# Interface substitutions in a minibinder against a DUF1643 domain-containing protein

The binder covers a surface formed by the N-terminal strand, a partly hydrophobic patch with adjoining loops, and a C-terminal strand leading into an acidic loop. The target is a DUF1643 domain-containing protein from Mycobacteriaceae.

Target sequence: MTLTLDLHLPRLPRRLAHLPHIERDAEFSADRTYRHWLTRRWGTGPELMFVSLNPSDANEHRDDATTRRDMQFAEDFGYDAALLMNLYAGVSRDPEQLARMADPIGPETDARLDRAAAEHDVIVFAWGANADPARARAVATRLWRVAAATGGTVAVLGWTEDGQPRHPLRLRRDTPLQCLTASAHDDMRDVDPRWARLLSDSTVIEGPNLETAS

Starting binder, 73 residues: MYRLTVTRLSETIFRVKLYNVDDDGNPTLLMVLDIDMSKSEEENLEPKTNRLFKFMRPIAWDAALAMIEELMA

Backbone model:
């Protein structure tokens, strides 16, 4: 038996203006070729984790457009902090420069992503259409497995035409999170099929028993 | 607009789904969680997903609990 209720839900209150300070930090490799993570904090509440394509201009002292947009979404969802990580830790201003790096991923990136994912309630995938599909699938699958094992959630703000998690810059401010949880696996009728396509390994898979809509 | 559904899975376990419904009436699933009425609210908030739902959508959490009580009546 199922009950249904239609709701108007107000936005959570904005809290950034109530706090007198923002914590700002970032960790780079010694030669600054890699940015391992960047954090911003404007309150004592929880931290929202984002995974984008690669770092660009932001550091411990400076925001870029992506950093400001991630903070805005995190604040609008009721969070007091944002953690920014990436598919590729290599610092680059555009995808062509990133592709020319000898090791754009970086040797510590996957281990750091796994540790962060285990410590966060929600991991937002937001790397956009330019991600290499194999790298995107590998990271999404790893982080989904970490989230599922720790009772956490993976989410997107939407999907590109080619089925990649959308980058936040061109989204409406009121864009909601779309979450994937362990309970969603038991009821595939409503699960957006792009989750299954993102998590499917067309090269080698013996992963979760996701049912692919076709 | 948002849409909340509660489905009874067992004597004590209820599945809650939250959708965004656009202007054309098309639903997008935002979140799914289970609530076990054999457990306290504090115990039901131990799963990170349930804490997240209540944290982001407290009105929907309270509505889900009321709908569960109706299904149990």
């Amino acid at each position: 038996m199922t009950l249904t209720l239609d709701l108007h839900l107000p936005r959570l209150p904005r809290r950034l203006a109530h706090l007198p300070h923002i914590e700002r930090d970032a960790e780079f490799s010694a030669d600054r070729t890699y940015r391992h993570w960047l954090t911003r904090r404007w309150g004592t509440g929880p931290e929202l984790m984002f995974v984008s394509l690669n770092p660009s201009d932001a550091n411990e002292h400076r925001d870029d457009a992506t950093t400001r947009r991630d903070m805005q979404f995190a604040e609008d969802f009721g969070y007091d902090a944002a953690l920014l990580m990436n598919l590729y830790a290599g610092v680059s201003r555009d995808p062509e420069q990133l592709a020319r790096m000898a090791d754009p991923i970086g040797p510590e990136t996957d281990a750091r992503l796994d540790r962060a994912a285990a410590e966060h309630d929600v991991i937002v995938f937001a790397w956009g259409a330019n991600a290499d599909p194999a790298r995107a699938r590998a990271v999404a699958t790893r982080l989904w497995r970490v989230a599922a094992a720790t009772g956490g959630t993976v989410a997107v703000l939407g999907w590109t035409e080619d089925g990649q998690p959308r980058h936040p810059l061109r989204l409406r401010r009121d864009t909601p999170l779309q979450c994937l949880t362990a309970s969603a696996h038991d009821d595939m009728r409503d699960v957006d099929p792009r989750w299954a396509r993102l998590l499917s390994d067309s090269t080698v898979i013996e992963g979760p028993n996701l049912e692919t809509a076709s | 607009m948002y849409r909340l559904t509660v489905t009874r899975l067992s004597e004590t376990i209820f599945r809650v789904k939250l959708y965004n419904v656009d202007d054309d009436g098309n639903p997008t699933l935002l979140m799914v969680l289970d609530i076990d009425m054999s457990k306290s609210e504090e115990e039901n908030l131990e799963p990170k997903t349930n804490r997240l739902f209540k944290f982001m959508r407290p009105i929907a959490w309270d509505a889900a609990l009321a709908m569960i009580e109706e299904l149990m009546a």

The binder's first strand pairs with target M1 to L7, and its third strand with target C179 and T181. Its second strand faces the acidic loop, its second helix lies across target F77, Y79 and D121, and its third helix covers target leucines L3, L5 and L9.

All structures are computer models, and all binding effects are predicted from them rather than measured. Each candidate is compared with its parent, the best design up to that point.

## L to W at position 4, R to Y at 15, K to T at 48, F to M at 55

This candidate ranks far worse than the parent. It cannot be placed reliably on the target, so its contacts are unknown. In the parent, binder L4 rests on target L7, binder R15 pairs with target D186, and binder K48 and F55 lie against target D121 and Y79, respectively. No single substitution can be blamed.

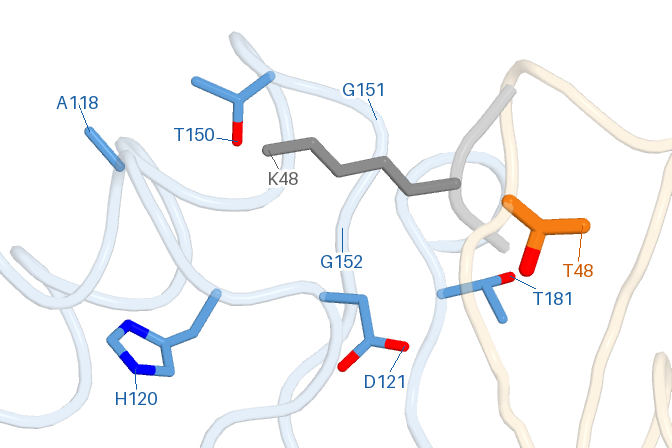
K to T at position 48 near target D121 and G151, with the old side chain gray, the new one orange and target residues blue. Only one of the repeated predictions is pictured each time, with dashes for its possible hydrogen bonds; the text follows the consensus of the predictions, so the two can differ.

## N to D at position 26, L to F at 33, D to P at 34, F to R at 55

Predicted affinity falls sharply, and no dependable binding geometry emerges. Binder N26 and L33 make little contact in the parent, whereas D34 hydrogen-bonds to target S183 and F55 covers target P46, G78 and Y79. Proline may distort the third strand, and arginine may suit that uncharged patch poorly.

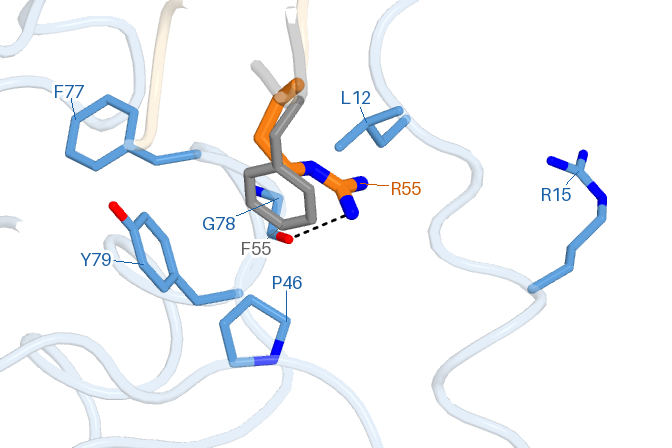
F to R at position 55, with target P46, G78 and Y79.

## M to N at position 1, T to H at 28, L to F at 30, M to R at 31

The combination is predicted to impair binding. Binder residue 30 trades its backbone bond with target C179 for packing against target F77 and L177. Binder L29 takes over that bond, and binder V32 loses its bond to target T181, suggesting a slipped strand. New contacts from binder N1, H28 and R31 to target H8, P176 and Y79, respectively, apparently do not compensate.

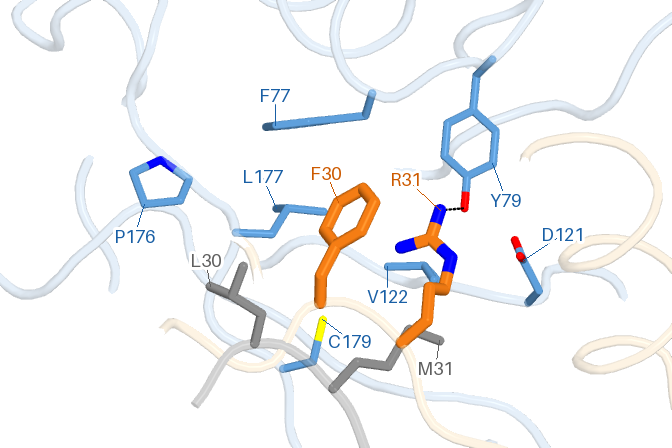
L to F at position 30 and M to R at 31, with target F77, Y79, L177 and C179.

## L to N at position 4, V to H at 32, K to L at 48, M to V at 56

By the score, this candidate is far inferior. Binder N4 retains the leucine's contacts, and binder H32 keeps the backbone bond to target T181. Binder residue 48, however, leaves target D121, and residue 56 moves from target F77 and L177 to L9. The second helix may be less well anchored.

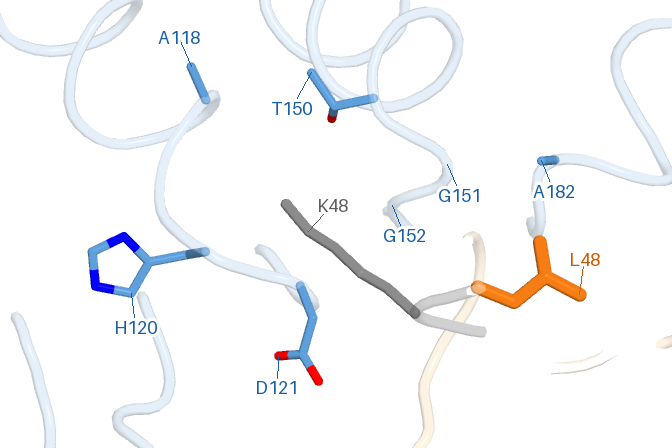
K to L at position 48, with target D121, G151 and G152.

## L to Y at position 4, L to H at 29, L to E at 30, T to S at 49

Predicted affinity decreases greatly, and the modelled complex is too uncertain to interpret. In the parent, binder L30 lies against target P176 and Q178, and binder T49 against target T181. Placing a charge at the former site and removing a methyl group at the latter are possible costs.

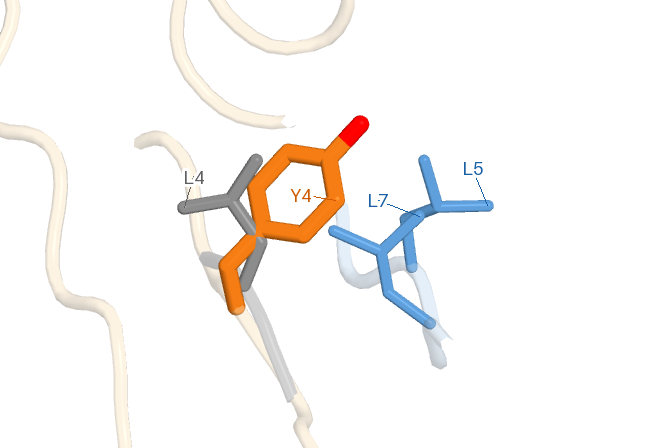
L to Y at position 4, overlaid on the parent's pose beside target L5 and L7.

## F to T at position 55, R to Y at 57

This pair is predicted to improve binding and is carried forward. Binder Y57 packs against target L9, which the arginine only grazes. Binder T55 keeps contact with target G78 but gives up P46 and Y79, while binder L52 now reaches target Y79. An aromatic ring plausibly suits the target leucine, and the smaller threonine may let the helix settle, although neither effect is isolated.

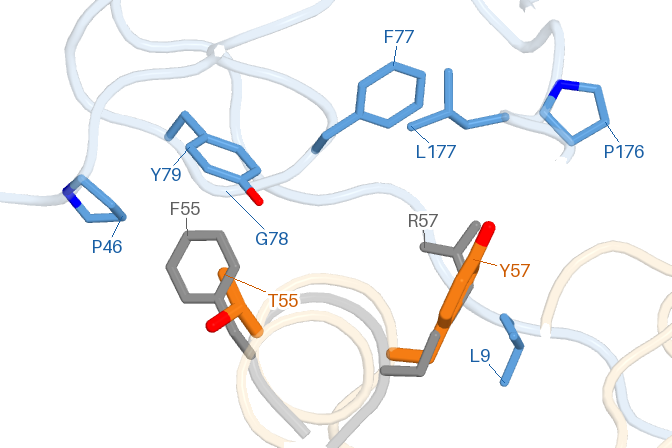
F to T at position 55 and R to Y at 57, with target L9, G78 and Y79.

## K to T at position 17, L to R at 30, K to R at 48, R to E at 51

The candidate ranks far below its new parent and has no trustworthy placement. In the parent, binder K17 forms salt bridges with target D187 and D190, as does binder R51 with target D121. Glutamate at 51 could repel that aspartate, and arginine at 30 puts charge where leucine packs.

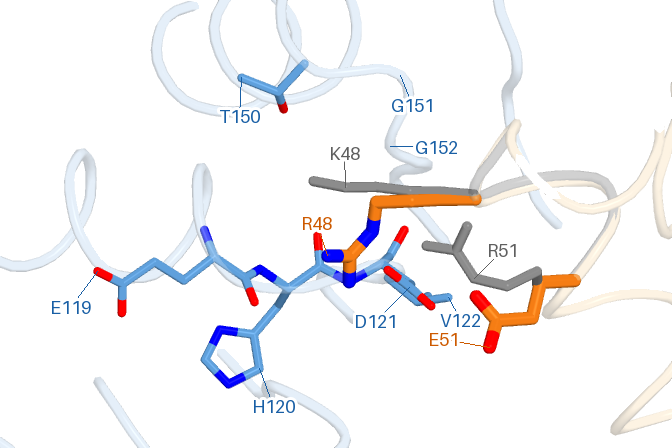
K to R at position 48 and R to E at 51, overlaid on the parent's pose near target D121.

## D to T at position 34, L to G at 71

Predicted affinity is essentially unchanged, and the parent stays. Binder residue 34 loses its hydrogen bond to target S183, and glycine removes most of residue 71's packing against target M1 and L3. Binder E70 also leaves target L3. These peripheral contacts appear dispensable.

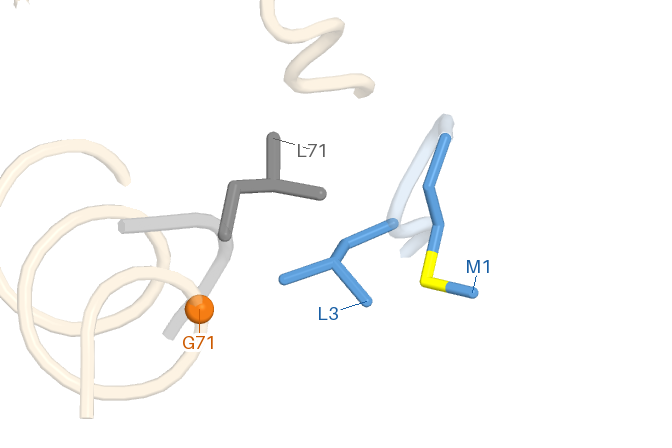
L to G at position 71, with target M1 and L3.

## K to G at position 17, Y to R at 19

This candidate ranks about level with the parent and is not retained. Binder residue 17 loses its salt bridges to target D187 and D190, while binder R19 replaces tyrosine's hydrogen bond to D190 with a salt bridge. The relocated positive charge may offset the loss.

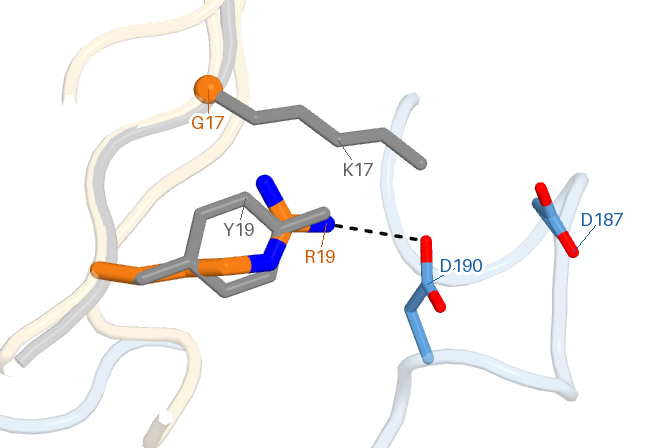
K to G at position 17 and Y to R at 19, with target D187 and D190.

## T to M at position 5, K to H at 17

The substitutions have little predicted effect, leaving the parent in place. Binder residue 5 shifts from target T4 to T2 and R189. Binder H17 hydrogen-bonds to target D187 in place of lysine's salt bridges, which may be worth little, as is common for charge pairs open to water.

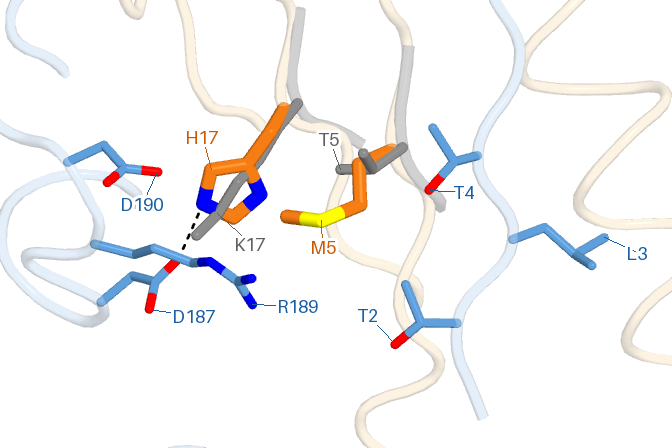
T to M at position 5 and K to H at 17, with target T2, D187 and R189.

## L to N at position 4, R to I at 8

Predicted affinity holds roughly steady, and neither substitution is kept. Binder N4 and I8 preserve the backbone bonds to target L5 and M1, and N4 still touches target L7. Strand pairing uses main-chain atoms, which may explain why such different side chains are tolerated.

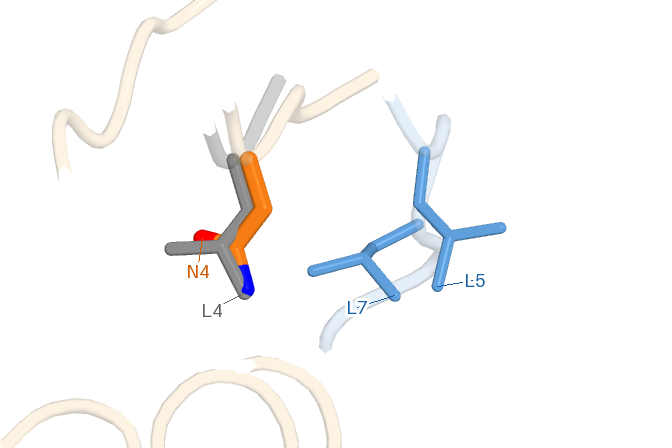
L to N at position 4, with target L5 and L7.

## R to Y at position 3, V to Y at 6, L to N at 29, K to R at 48

This set is predicted to impair binding severely. Binder residue 3 loses its salt bridge to target D6, and binder K17 and Y19 lose their bonds to target D190, whose backbone now engages binder N29. Binder Y6 gains packing against target L5, and binder R48 a salt bridge to target D121, but the added contacts do not rescue the candidate.

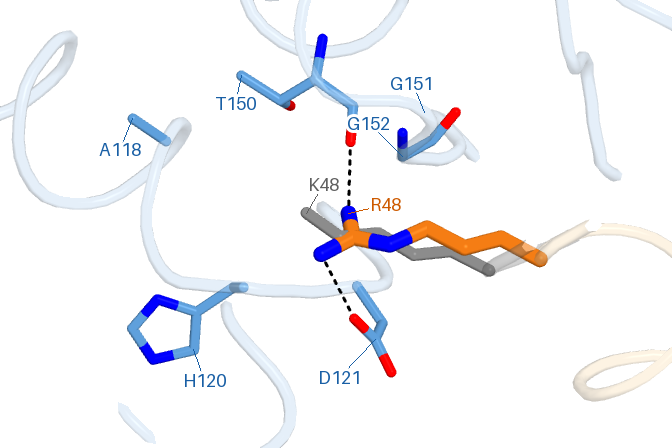
K to R at position 48, with target D121, T150 and G151.

## L to R at position 4, E to V at 70

Predicted affinity falls. Binder R4 touches target L5 but lacks leucine's backbone bond to it and its contact with target L7. Binder V70 no longer reaches target L3. Because an earlier candidate loses that last contact without penalty, disturbed strand pairing is the likelier cause.

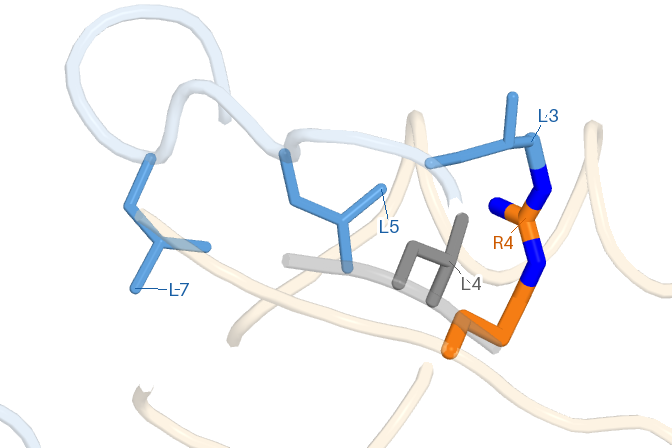
L to R at position 4, with target L3, L5 and L7.

## T to P at position 7, R to H at 15, D to H at 34, K to R at 48

The result is inferior by the score. Proline, generally a poor strand residue, removes binder residue 7's hydrogen bond to target T2. Both new histidines bond to target D186. Binder R48 gains a salt bridge to target D121 as binder R51 loses its own, suggesting an exchange with little net benefit.

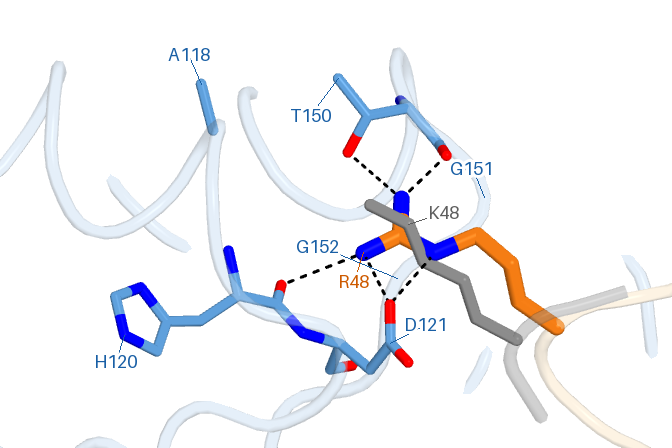
K to R at position 48, with target H120, D121 and T150.

## Y to K at position 2, K to L at 39, P to N at 47, A to L at 60

Predicted affinity rises, and all four substitutions pass into the parent. Binder L60 packs against target L7 and L9, which alanine scarcely reaches, although binder L4 gives up target L7. Binder K2 keeps tyrosine's backbone bond to target L7 and its contact with target L9, while binder residues 39 and 47 make no lasting contact. Better hydrophobic filling at 60 is a plausible but unproven explanation.

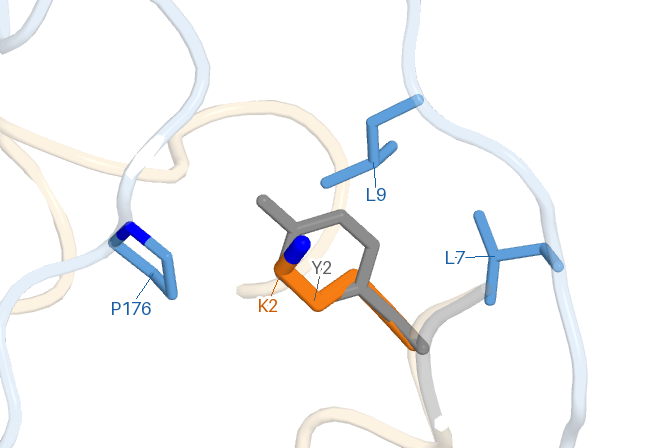
Y to K at position 2, with target L7, L9 and P176.

## K to R at position 48, L to Y at 52, Y to R at 57, M to Q at 67

A large decrease in predicted affinity follows. Binder residue 57 loses target L9, residue 67 loses target T4 and L5, and residue 52 loses target T153. Binder M56 also separates from target F77 and L177. This widespread loss of packing probably outweighs the salt bridge from binder R48 to target D121.

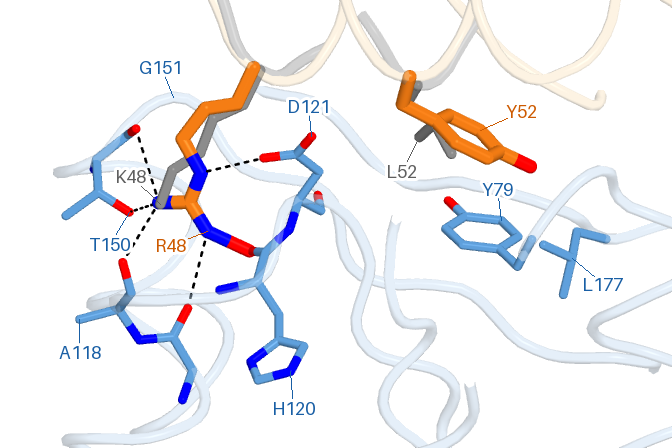
K to R at position 48 and L to Y at 52, with target Y79, D121 and L177.

## L to Y at position 33, D to N at 34, R to H at 51, L to A at 60

This candidate ranks worse. Alanine at binder position 60 surrenders the packing against target L7 and L9, and histidine at 51 loses the salt bridge to target D121. Binder residues 33 and 34 remain marginal to the interface, so the helix substitutions are the more likely causes.

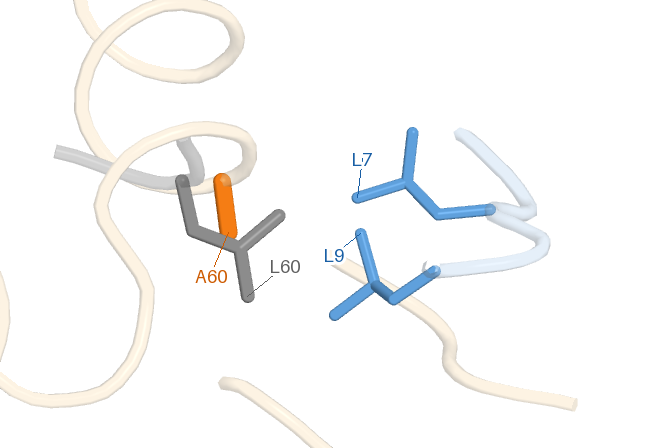
L to A at position 60, with target L7 and L9.

## L to W at position 4, R to Q at 15, L to S at 30, K to S at 48

Predicted affinity falls steeply, and no reliable complex is available to show why. Serines are probably too short to reproduce the packing of binder L30 against target P176 or of binder K48 against target D121 and T150. Glutamine also lacks the charge that pairs binder R15 with target D186.

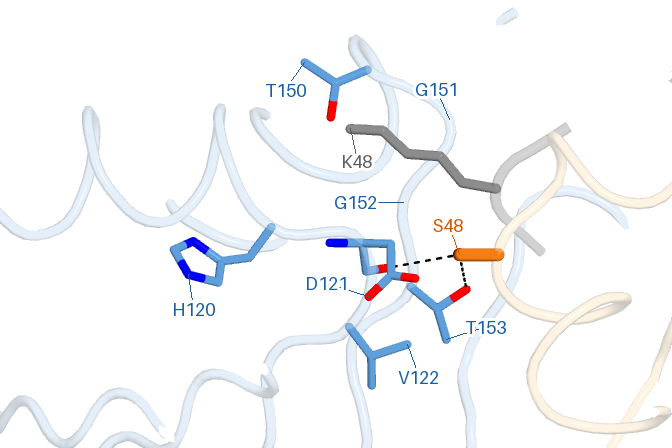
K to S at position 48, with target D121, T150 and G151.

## The resulting design and the target's preferences

The best design overall is: MKRLTVTRLSETIFRVKLYNVDDDGNPTLLMVLDIDMSLSEEENLENKTNRLFKTMYPILWDAALAMIEELMA

It carries Y to K at position 2, K to L at 39, P to N at 47, F to T at 55, R to Y at 57 and A to L at 60. It ranks far better than the start, and its interface is predicted with confidence.

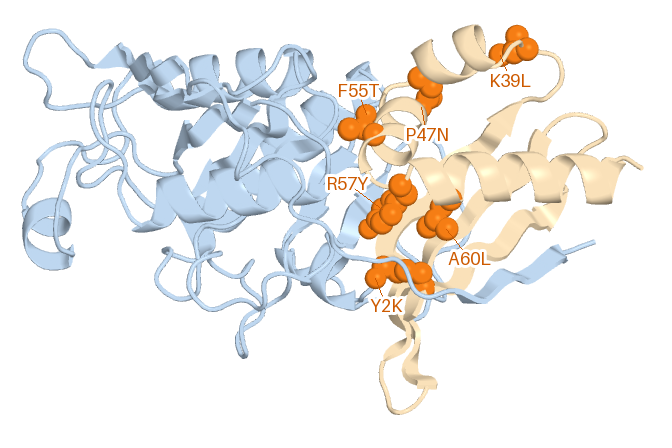
The final complex, with the target pale blue, the binder pale orange and side chains that differ from the start as orange spheres.

The predictions favor a binder that pairs its backbone with both target strands: positions 2, 4, 6 and 8 with the N-terminal strand, and 30 and 32 with target C179 and T181. Binder position 4 accepts leucine or asparagine, whereas every candidate with tryptophan, tyrosine or arginine there ranks worse.

They also favor nonpolar cover for the target's N-terminal leucines, supplied by binder Y57, L60 and M67. Binder L30, L52 and M56 do the same around target F77, Y79, P176 and L177, where a small threonine suffices at binder position 55. Near target D121, the preferred binder residues are lysine at 48 and arginine at 51. Binder positions 17 and 71 appear more forgiving.

The changes to avoid are bulky side chains at binder position 4, proline in the contacting strands, reduced hydrophobic packing, and replacement of binder L30, R51 or K48, even the conservative lysine-to-arginine swap. Each occurs only alongside other substitutions, so these preferences are inferences from predicted patterns.